# Mutating a minibinder against an ArsR family regulator

The target was an ArsR family transcriptional regulator from Nocardioidaceae, or possibly one domain of it. The starting design was a 94-residue minibinder.

Target sequence: MHDPEHQRAADFFRTLGHPTRMRILELLAVRDHAVHEMLEALDAEPSNLSHQLAVLRRAGLVASRRQDGEVVYSATVPEASKLVAAARAIVGDLSGRGRA

Starting binder: MRRKLSPRARRRRLRRLLRKFRRLMRRNKRRARRRIAEEEGGFTEEAVENFPMYLFLEFFYDTAKEEDEDFDYDELTNEEIKELYKEFKKIMLE

The predicted pose of the binder on its target:
């Protein structure tokens, strides 16, 4: 045992549990992005963005390809951005309860 | 525990990390050079210098996974990543 299925799911949630990685997945759900486009959209430091992209790619959540002399990233698992949206909705609801 | 390391402890951690990293990259030097050449249109000192950090990290992580090496990726600091990138470029030009 013990429970490898739940362990794999827990590891997946750890992969999602980073604000920059969530923002990357949201951007890529809309359309593919070159690295320079993500740097601008996220106002990110290049080394940090590079690291988060590598983590996501290792997890199988994004893919890279060469296009017109630059590297472009795409989302490979549409469900991941839906999970991010759900998490944001839940957090938003919990914050609203605190105000009431 | 290792939430906030002393300067000496950080240096020891970096030395261990670099030792392990050097072994991995040297073992895979031919493949690394090929990857750089494919991206940059040839293998030169300029190609190594221009090889983007995000592609270096993709190669590093893929190679580590292939050889079943664990580098504790979520715990790597930006400073450590920059040091690994510098070391990578040095090794490619040896």
């Amino acid at each position: 045992m013990h429970d490898p299925e739940h362990q794999r799911a827990a590891d997946f949630f750890r992969t999602l549990g980073h604000p920059t990685r969530m923002r990357i997945l949201e951007l890529l759900a809309v359309r593919d992005h070159a690295v320079h486009e993500m740097l601008e959209a996220l106002d990110a430091e290049p080394s940090n963005l590079s690291h988060q992209l590598a983590v996501l790619r290792r997890a199988g959540l994004v893919a890279s390809r060469r296009q017109d002399g630059e590297v472009v990233y795409s989302a490979t698992v549409p469900e991941a951005s839906k999970l991010v949206a759900a998490a944001r909705a839940i957090v938003g609801d919990l914050s609203g309860r605190g105000r009431a | 525990m290792r939430r906030k390391l002393s300067p000496r402890a950080r240096r020891r951690r970096l030395r261990r990390l670099l030792r392990k990293f050097r072994r991995l990259m040297r073992r895979n030097k031919r493949r690394a050079r090929r990857r750089i050449a494919e991206e940059e249109g040839g293998f030169t000192e300029e190609a190594v210098e221009n090889f983007p950090m995000y592609l270096f990290l993709e190669f590093f992580y893929d190679t580590a996974k292939e050889e079943d090496e664990d580098f504790d990726y979520d715990e790597l600091t930006n400073e450590e990543i920059k040091e690994l990138y510098k070391e990578f470029k040095k090794i490619m030009l040896e």

The target's site comprised helical residues R21, V35, P46, S47, N48, S50, H51, L53, A54, V55, R57 and R58, strand residues S64, R66, V71 and Y73, and loop residue E45.

All structures and binding changes here were computed, and none was measured. Each candidate was built from and compared with the baseline, the best design up to that point. Mutations always refer to the binder.

## 1. E39->A, E58->D, L76->K

If E39->A, E58->D and L76->K were made together, binding would probably be severely compromised. In the baseline, E39 in helix 1 held target R66 through a salt bridge and a backbone hydrogen bond. E58 in helix 3 lay against target R57, paired with its charge and hydrogen-bonded to target S64 and Y73. Loop residue L76 only grazed target H51. The candidate could not be placed reliably. Losing one acid and shortening another were plausible causes, though neither was isolated.

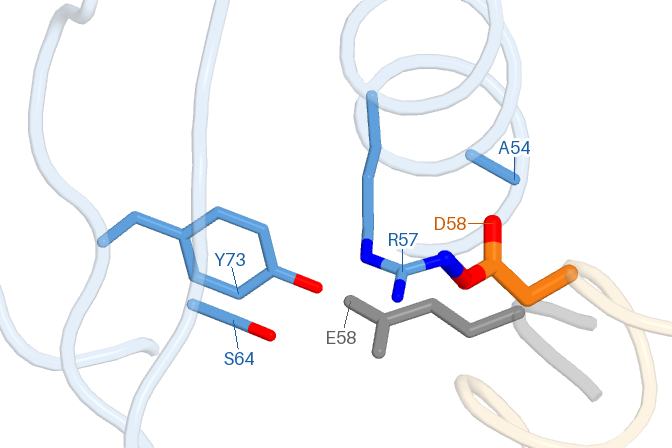
E58->D beside target A54, R57, S64 and Y73, with the old side chain gray, the new one orange and target residues blue. Here and below, any dashes link polar atoms that lie close in one sampled model; a bond that most other predictions lack is treated as absent in the text.

## 2. E58->I

With E58->I on the binder, predicted affinity decreased, and the docking became uncertain. Isoleucine could neither pair with target R57 nor hydrogen-bond through its side chain to target S64 and Y73, which suggested that this spot needed a polar tip.

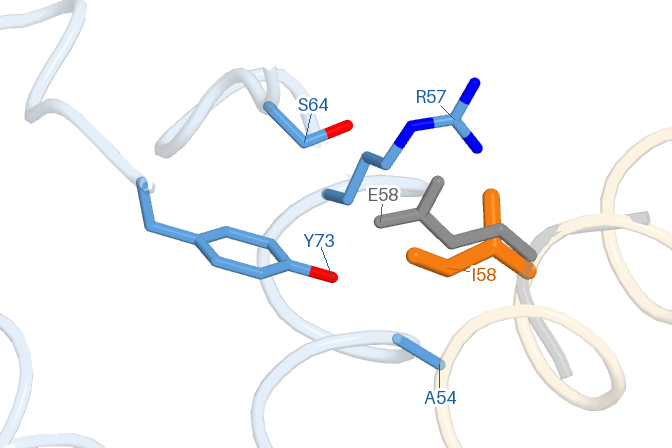
E58->I laid onto the earlier design's pose, with target A54, R57, S64 and Y73.

## 3. D62->N

Bottom line on D62->N: much poorer predicted binding. D62 in helix 3 had formed a salt bridge with target R57, and the candidate had no dependable placement. Asparagine is nearly the same size but neutral, so the charge was probably what mattered.

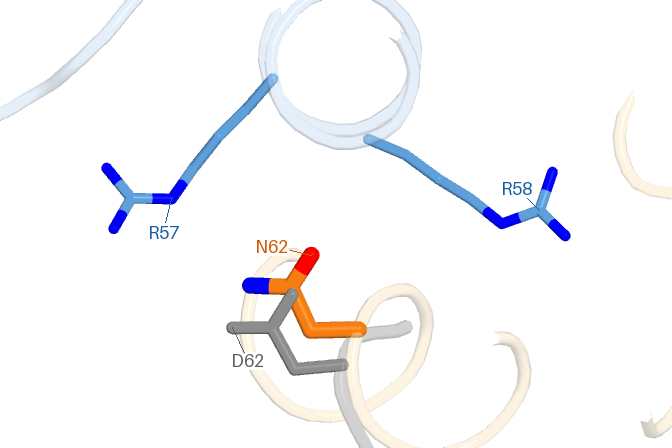
D62->N with target R57 and R58.

## 4. L76->Q

If L76->Q were made, binding would probably be about the same. Glutamine, like leucine, only brushed target H51, consistent with a peripheral loop position. Elsewhere, binder K65 came near the like charge of target R58. The baseline was kept.

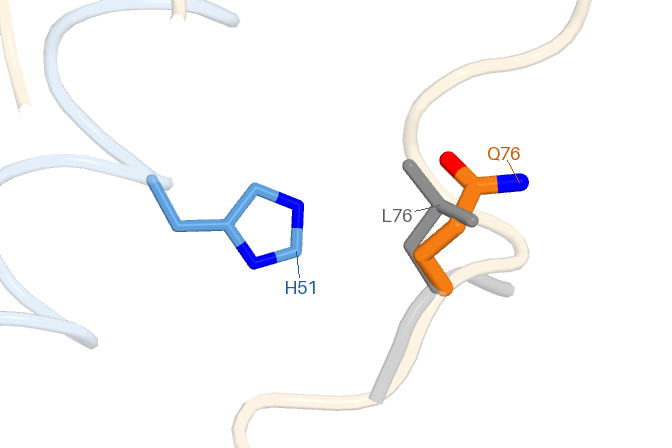
L76->Q with target H51.

## 5. L57->H, Y61->P, K65->E

The candidate carrying L57->H, Y61->P and K65->E fell below the baseline in predicted affinity. All three sat in helix 3: L57 had rested on target S50 and H51, Y61 on target A54, V55 and R58, and K65 on target R58. No trustworthy complex emerged. Proline tends to disrupt helices, making it a suspect, but the effects could not be separated.

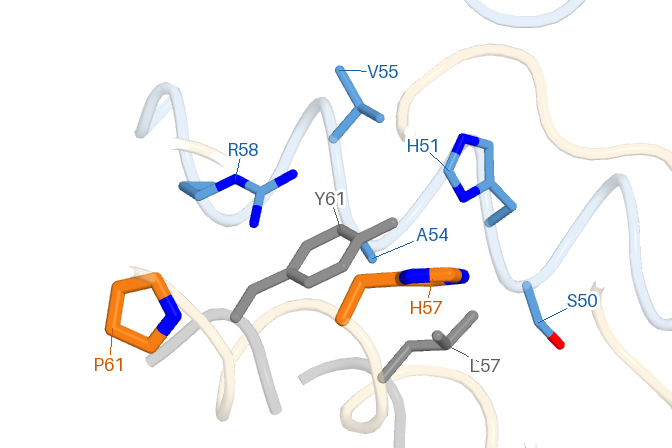
L57->H and Y61->P with target S50, H51, A54, V55 and R58.

## 6. M53->Y, L76->T

For M53->Y with L76->T, the prediction was poorer binding. M53 in helix 3 had lain across target S47 and S50, while L76 hardly reached the target. The candidate's position was unresolved. A rigid ring may have fitted the serines less well than flexible methionine, although threonine could also have contributed.

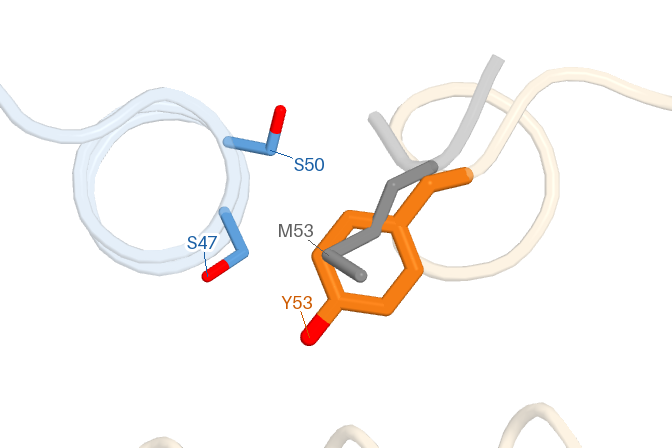
M53->Y with target S47 and S50.

## 7. L55->K, E58->K, Y61->W

Making L55->K, E58->K and Y61->W would be expected to weaken binding greatly. No convincing arrangement was found. Lysine replaced both the helix 3 leucine that touched target V71 and the acid paired with target R57, while tryptophan added bulk opposite target A54, V55 and R58. Repulsion from the arginines was one likely contributor.

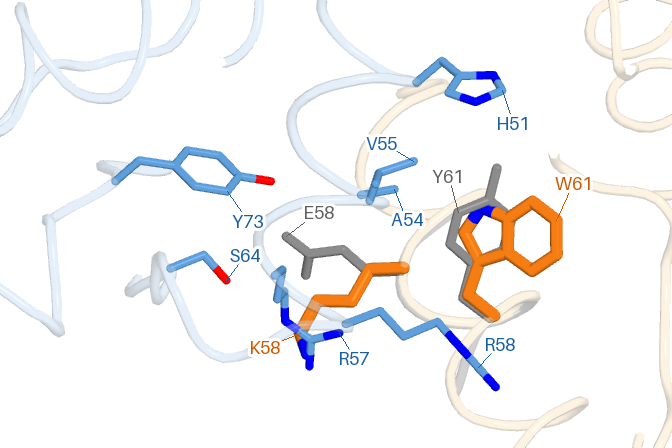
Y61->W and E58->K laid onto the earlier design's pose, with target H51, A54, V55, R57, R58, S64 and Y73.

## 8. E39->S

With E39->S, computed affinity dropped relative to the baseline, and the binding geometry was left in doubt. Serine is short and neutral and could not reproduce the salt bridge to target R66, which apparently helped hold helix 1 against that strand.

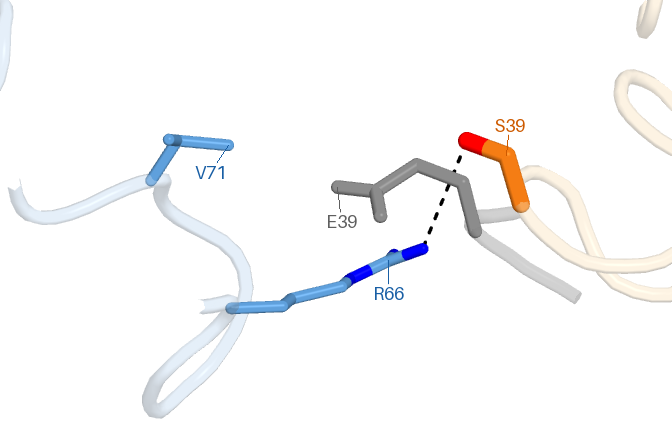
E39->S with target R66 and V71.

## 9. E58->Y, Y73->E, N78->Q

Bottom line on E58->Y, Y73->E and N78->Q: far poorer modelled binding. Binder Y73, in a loop, had made a backbone hydrogen bond to target H51 and leaned on target R58. N78 in helix 4 had only skimmed target E45, S47 and N48. The candidate did not dock convincingly. A bulky ring may have disrupted the polar network at binder position 58, but that mutation was not tested alone.

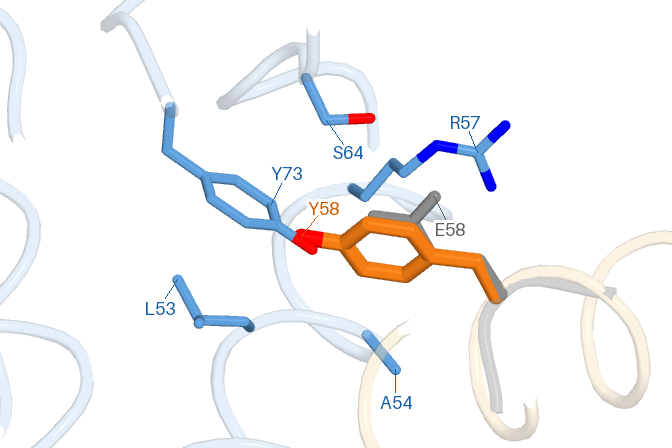
E58->Y laid onto the earlier design's pose, with target L53, A54, R57, S64 and Y73.

## 10. R35->F, Y54->F, Y61->L

If R35->F, Y54->F and Y61->L were combined, binding would probably suffer. Binder R35 in helix 1 had no persistent target contact. Y54 in helix 3 had nestled against target V35, S50 and V71, and Y61 had covered target A54, V55 and R58. With no reliable structure for the candidate, the contacts did not reveal the cause.

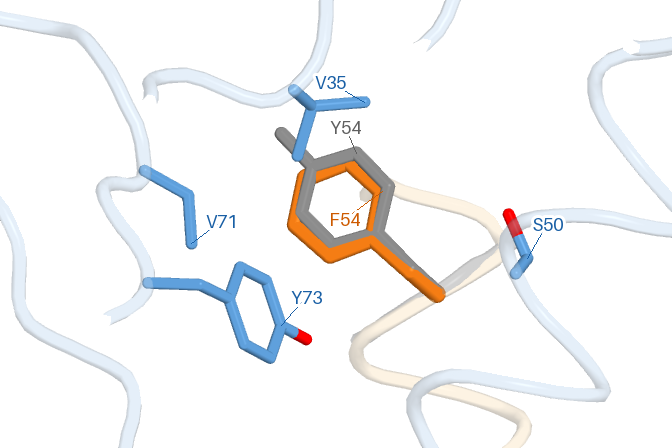
Y54->F with target V35, S50, V71 and Y73.

## 11. Y54->R, N78->K

The Y54->R, N78->K candidate showed a large decrease in predicted affinity and could not be positioned with confidence. Arginine put a long, charged side chain where tyrosine had met target V35 and V71, probably a poor match for valines. Both mutations also added positive charge toward an arginine-rich site.

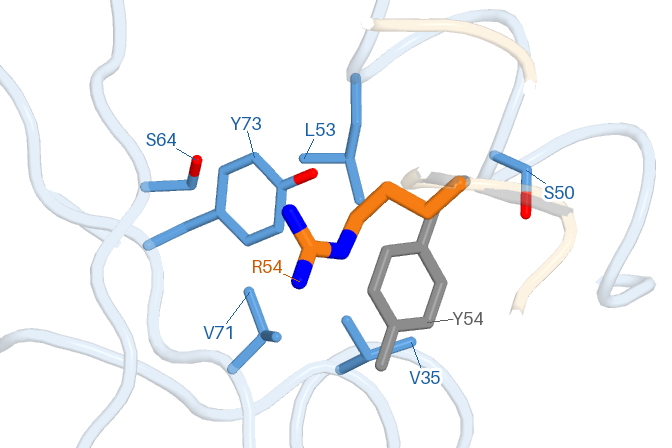
Y54->R laid onto the earlier design's pose, with target V35, S50, L53, S64, V71 and Y73.

## 12. E58->Q, N78->D

The net prediction for E58->Q with N78->D was essentially unaffected binding. Q58 lost the salt bridge but still lay against target R57 and hydrogen-bonded to target S64 and Y73. D78 gained contact and a hydrogen bond with target N48, while approaching the like charge of target E45.

Reach and hydrogen bonding thus seemed more important than charge at binder position 58, although D78 might have offset a loss. Neither mutation was carried forward from this candidate.

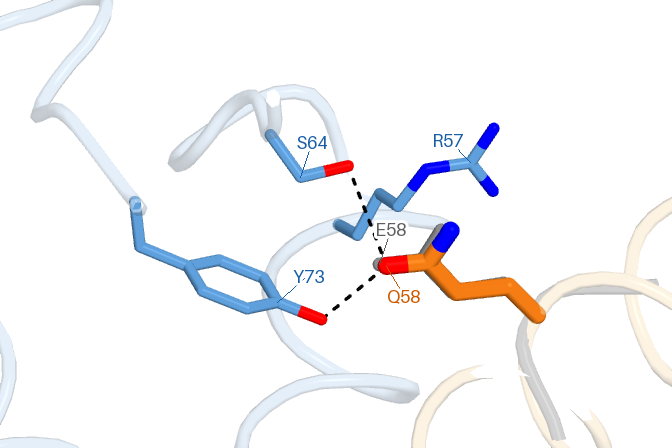
E58->Q with target R57, S64 and Y73.

## 13. L57->M, Y61->L, I81->V

If L57->M, Y61->L and I81->V were made, binding would probably improve. M57 kept the contacts with target S50 and H51, and L61 those with target A54, V55 and R58. In helix 4, V81 touched target S47 as well as H51, where isoleucine had reached only H51. Binder Y54 gained a backbone hydrogen bond to target S50.

The aliphatic side chains may have let the helices seat more snugly. No single mutation could be credited, and Y61->L had also appeared in the less favorable candidate 10. All three entered the baseline.

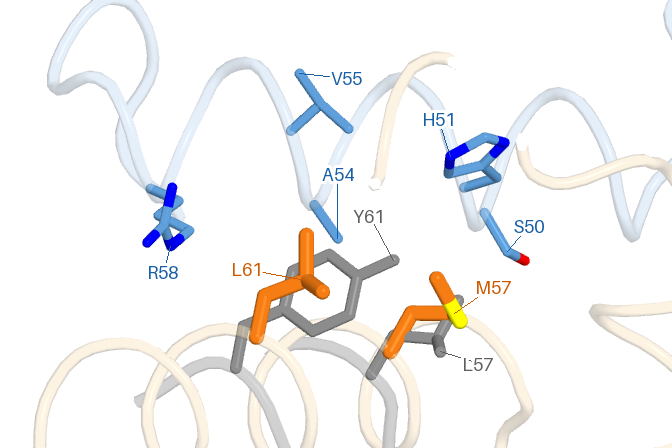
Y61->L and L57->M with target S50, H51, A54, V55 and R58.

## 14. K65->I

With K65->I, predicted affinity roughly matched the baseline. Isoleucine leaned on target R58 as lysine had, suggesting that this contact did not need a charge. Binder N78 gained a backbone hydrogen bond to target S47, while binder E58 lost its bond to target S64. K65 was retained.

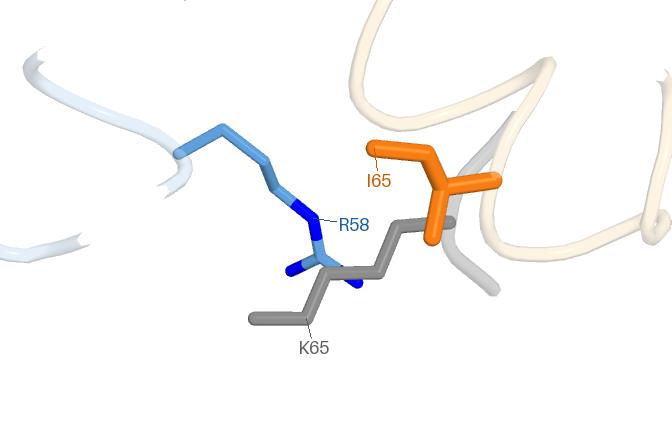
K65->I with target R58.

## 15. E39->R

Bottom line on E39->R: sharply poorer predicted binding. The glutamate's salt bridge to target R66 was no longer possible, and no dependable complex was obtained. Serine had merely removed the attraction, whereas arginine presumably added repulsion.

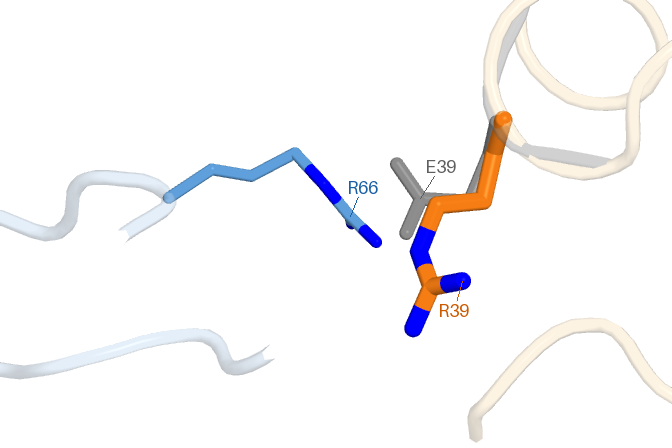
E39->R laid onto the earlier design's pose, with target R66.

## 16. Y73->E

If Y73->E were made alone, binding would probably be strengthened. The loop kept its backbone hydrogen bond to target H51, and the side chain's contact shifted from target R58 to V55. Binder D62 gained a salt bridge to target R58.

Removing the ring may have freed that arginine to pair with acids. The large predicted loss in candidate 9 therefore probably came from its other mutations or their context. E73 joined the baseline.

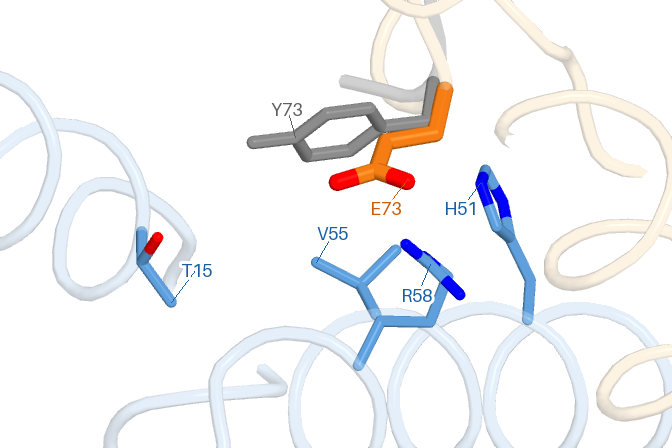
Y73->E with target T15, H51, V55 and R58.

## 17. E38->D, N78->D

The candidate with E38->D and N78->D rose above the baseline in computed affinity. Position 38 in helix 1 had no lasting target contact before or after. D78 rested against target N48 as asparagine had, and binder K82 lost a salt bridge to target E45. These contacts did not explain the gain. Both mutations were carried forward.

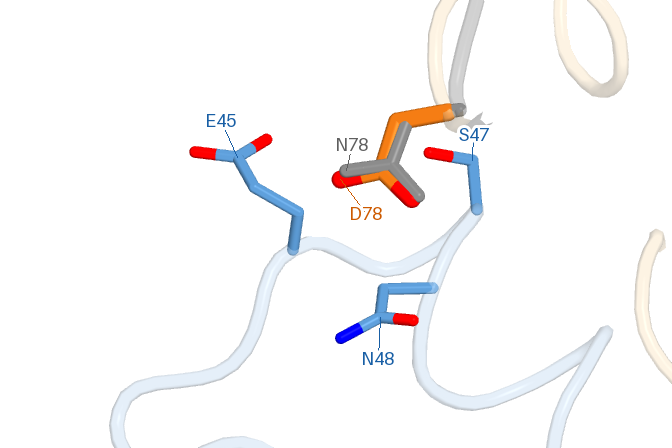
N78->D with target E45, S47 and N48.

## 18. Y54->T

For Y54->T, the prediction was improved binding. Threonine kept the contacts with target V35 and S50, exchanged target V71 for target Y73, and gave up the backbone hydrogen bond to S50. Binder P52 and L55 picked up contact with target V71, and binder E40 took over from E39 in the salt bridge to target R66.

A compact side chain may have let its neighbors settle closer, which the large phenylalanine and arginine tried earlier would not have allowed. This became the baseline.

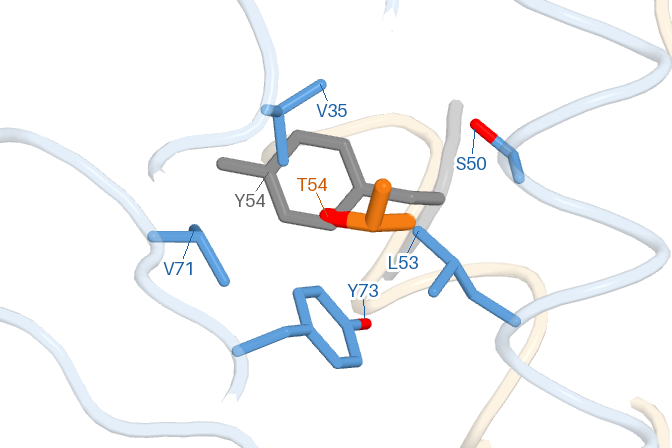
Y54->T with target V35, S50, L53, V71 and Y73.

## 19. K65->F, E73->Y, V81->H

If K65->F, E73->Y and V81->H were made, binding would probably be badly compromised. F65 still met target R58, and H81 still met target S47 and H51. Binder Y73 touched target H51 but lost glutamate's backbone hydrogen bond to it, along with the contact with target V55 and a salt bridge that the baseline now showed to target R58.

Binder L61 also lost target R58. Binder D78 lost its hydrogen bond to target N48, swapped its backbone bond to target S47 for another hydrogen bond, and neared the like charge of target E45. Three added rings may have crowded the interface. Reversing Y73->E likely contributed, but its share was unknown, and the baseline stood.

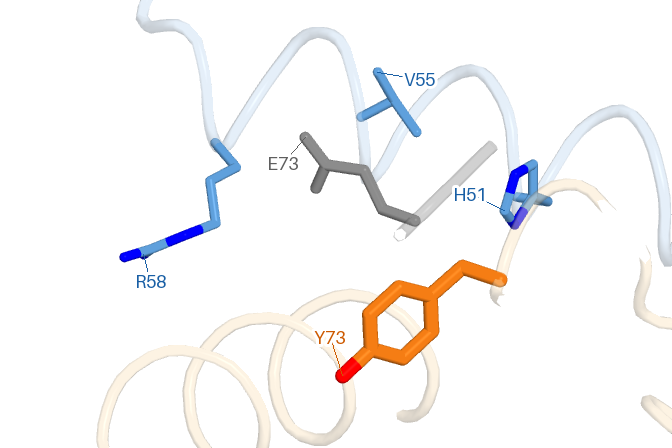
E73->Y with target H51, V55 and R58.

## The best design

Candidate 18 was the best overall, carrying E38->D, Y54->T, L57->M, Y61->L, Y73->E, N78->D and I81->V. It was predicted to bind far better than the starting design, with a confidently modelled interface.

Final binder: MRRKLSPRARRRRLRRLLRKFRRLMRRNKRRARRRIADEEGGFTEEAVENFPMTLFMEFFLDTAKEEDEDFDEDELTDEEVKELYKEFKKIMLE

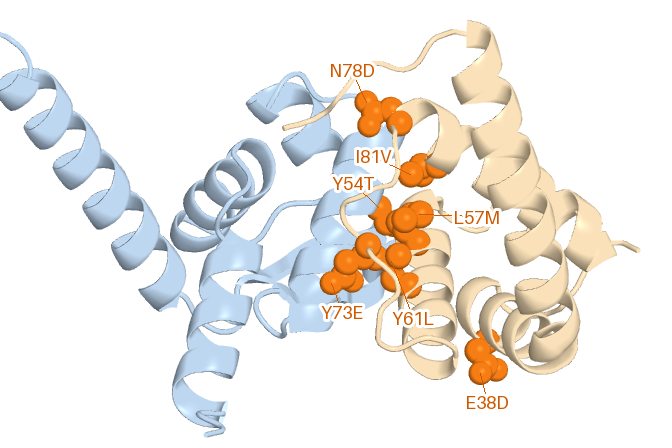
The whole final complex, with the target pale blue, the binder pale orange and side chains that differ from the start as orange spheres.

## What this target wants from a binder

The predictions favored acids facing the target's arginines: binder D62 against R57 and R58, binder E73 against R58, and binder E39 or E40 against R66. Binder D74 also paired with target R21 but was never varied. Binder position 58 appeared to need a long polar side chain reaching target S64 and Y73, with glutamate retained and glutamine tolerated alongside N78->D.

For close packing, the predictions favored compact threonine at binder position 54, beside target V35, S50 and Y73. The aliphatic M57, L61 and V81, supported only as a group, covered the target helix from S47 to R58. Binder M53 lay on target S47 and S50, binder P52 and L55 on target V71, and binder D78 hydrogen-bonded to target S47 and N48. Binder positions 65 and 76 each tolerated a substitution.

The predictions disfavored neutralizing binder D62, removing or reversing the charge opposite target R66, and putting a nonpolar residue at binder position 58. Proline within helix 3 and extra bulky rings or positive charges on the binding face also looked unfavorable, though that evidence came mostly from combined mutations.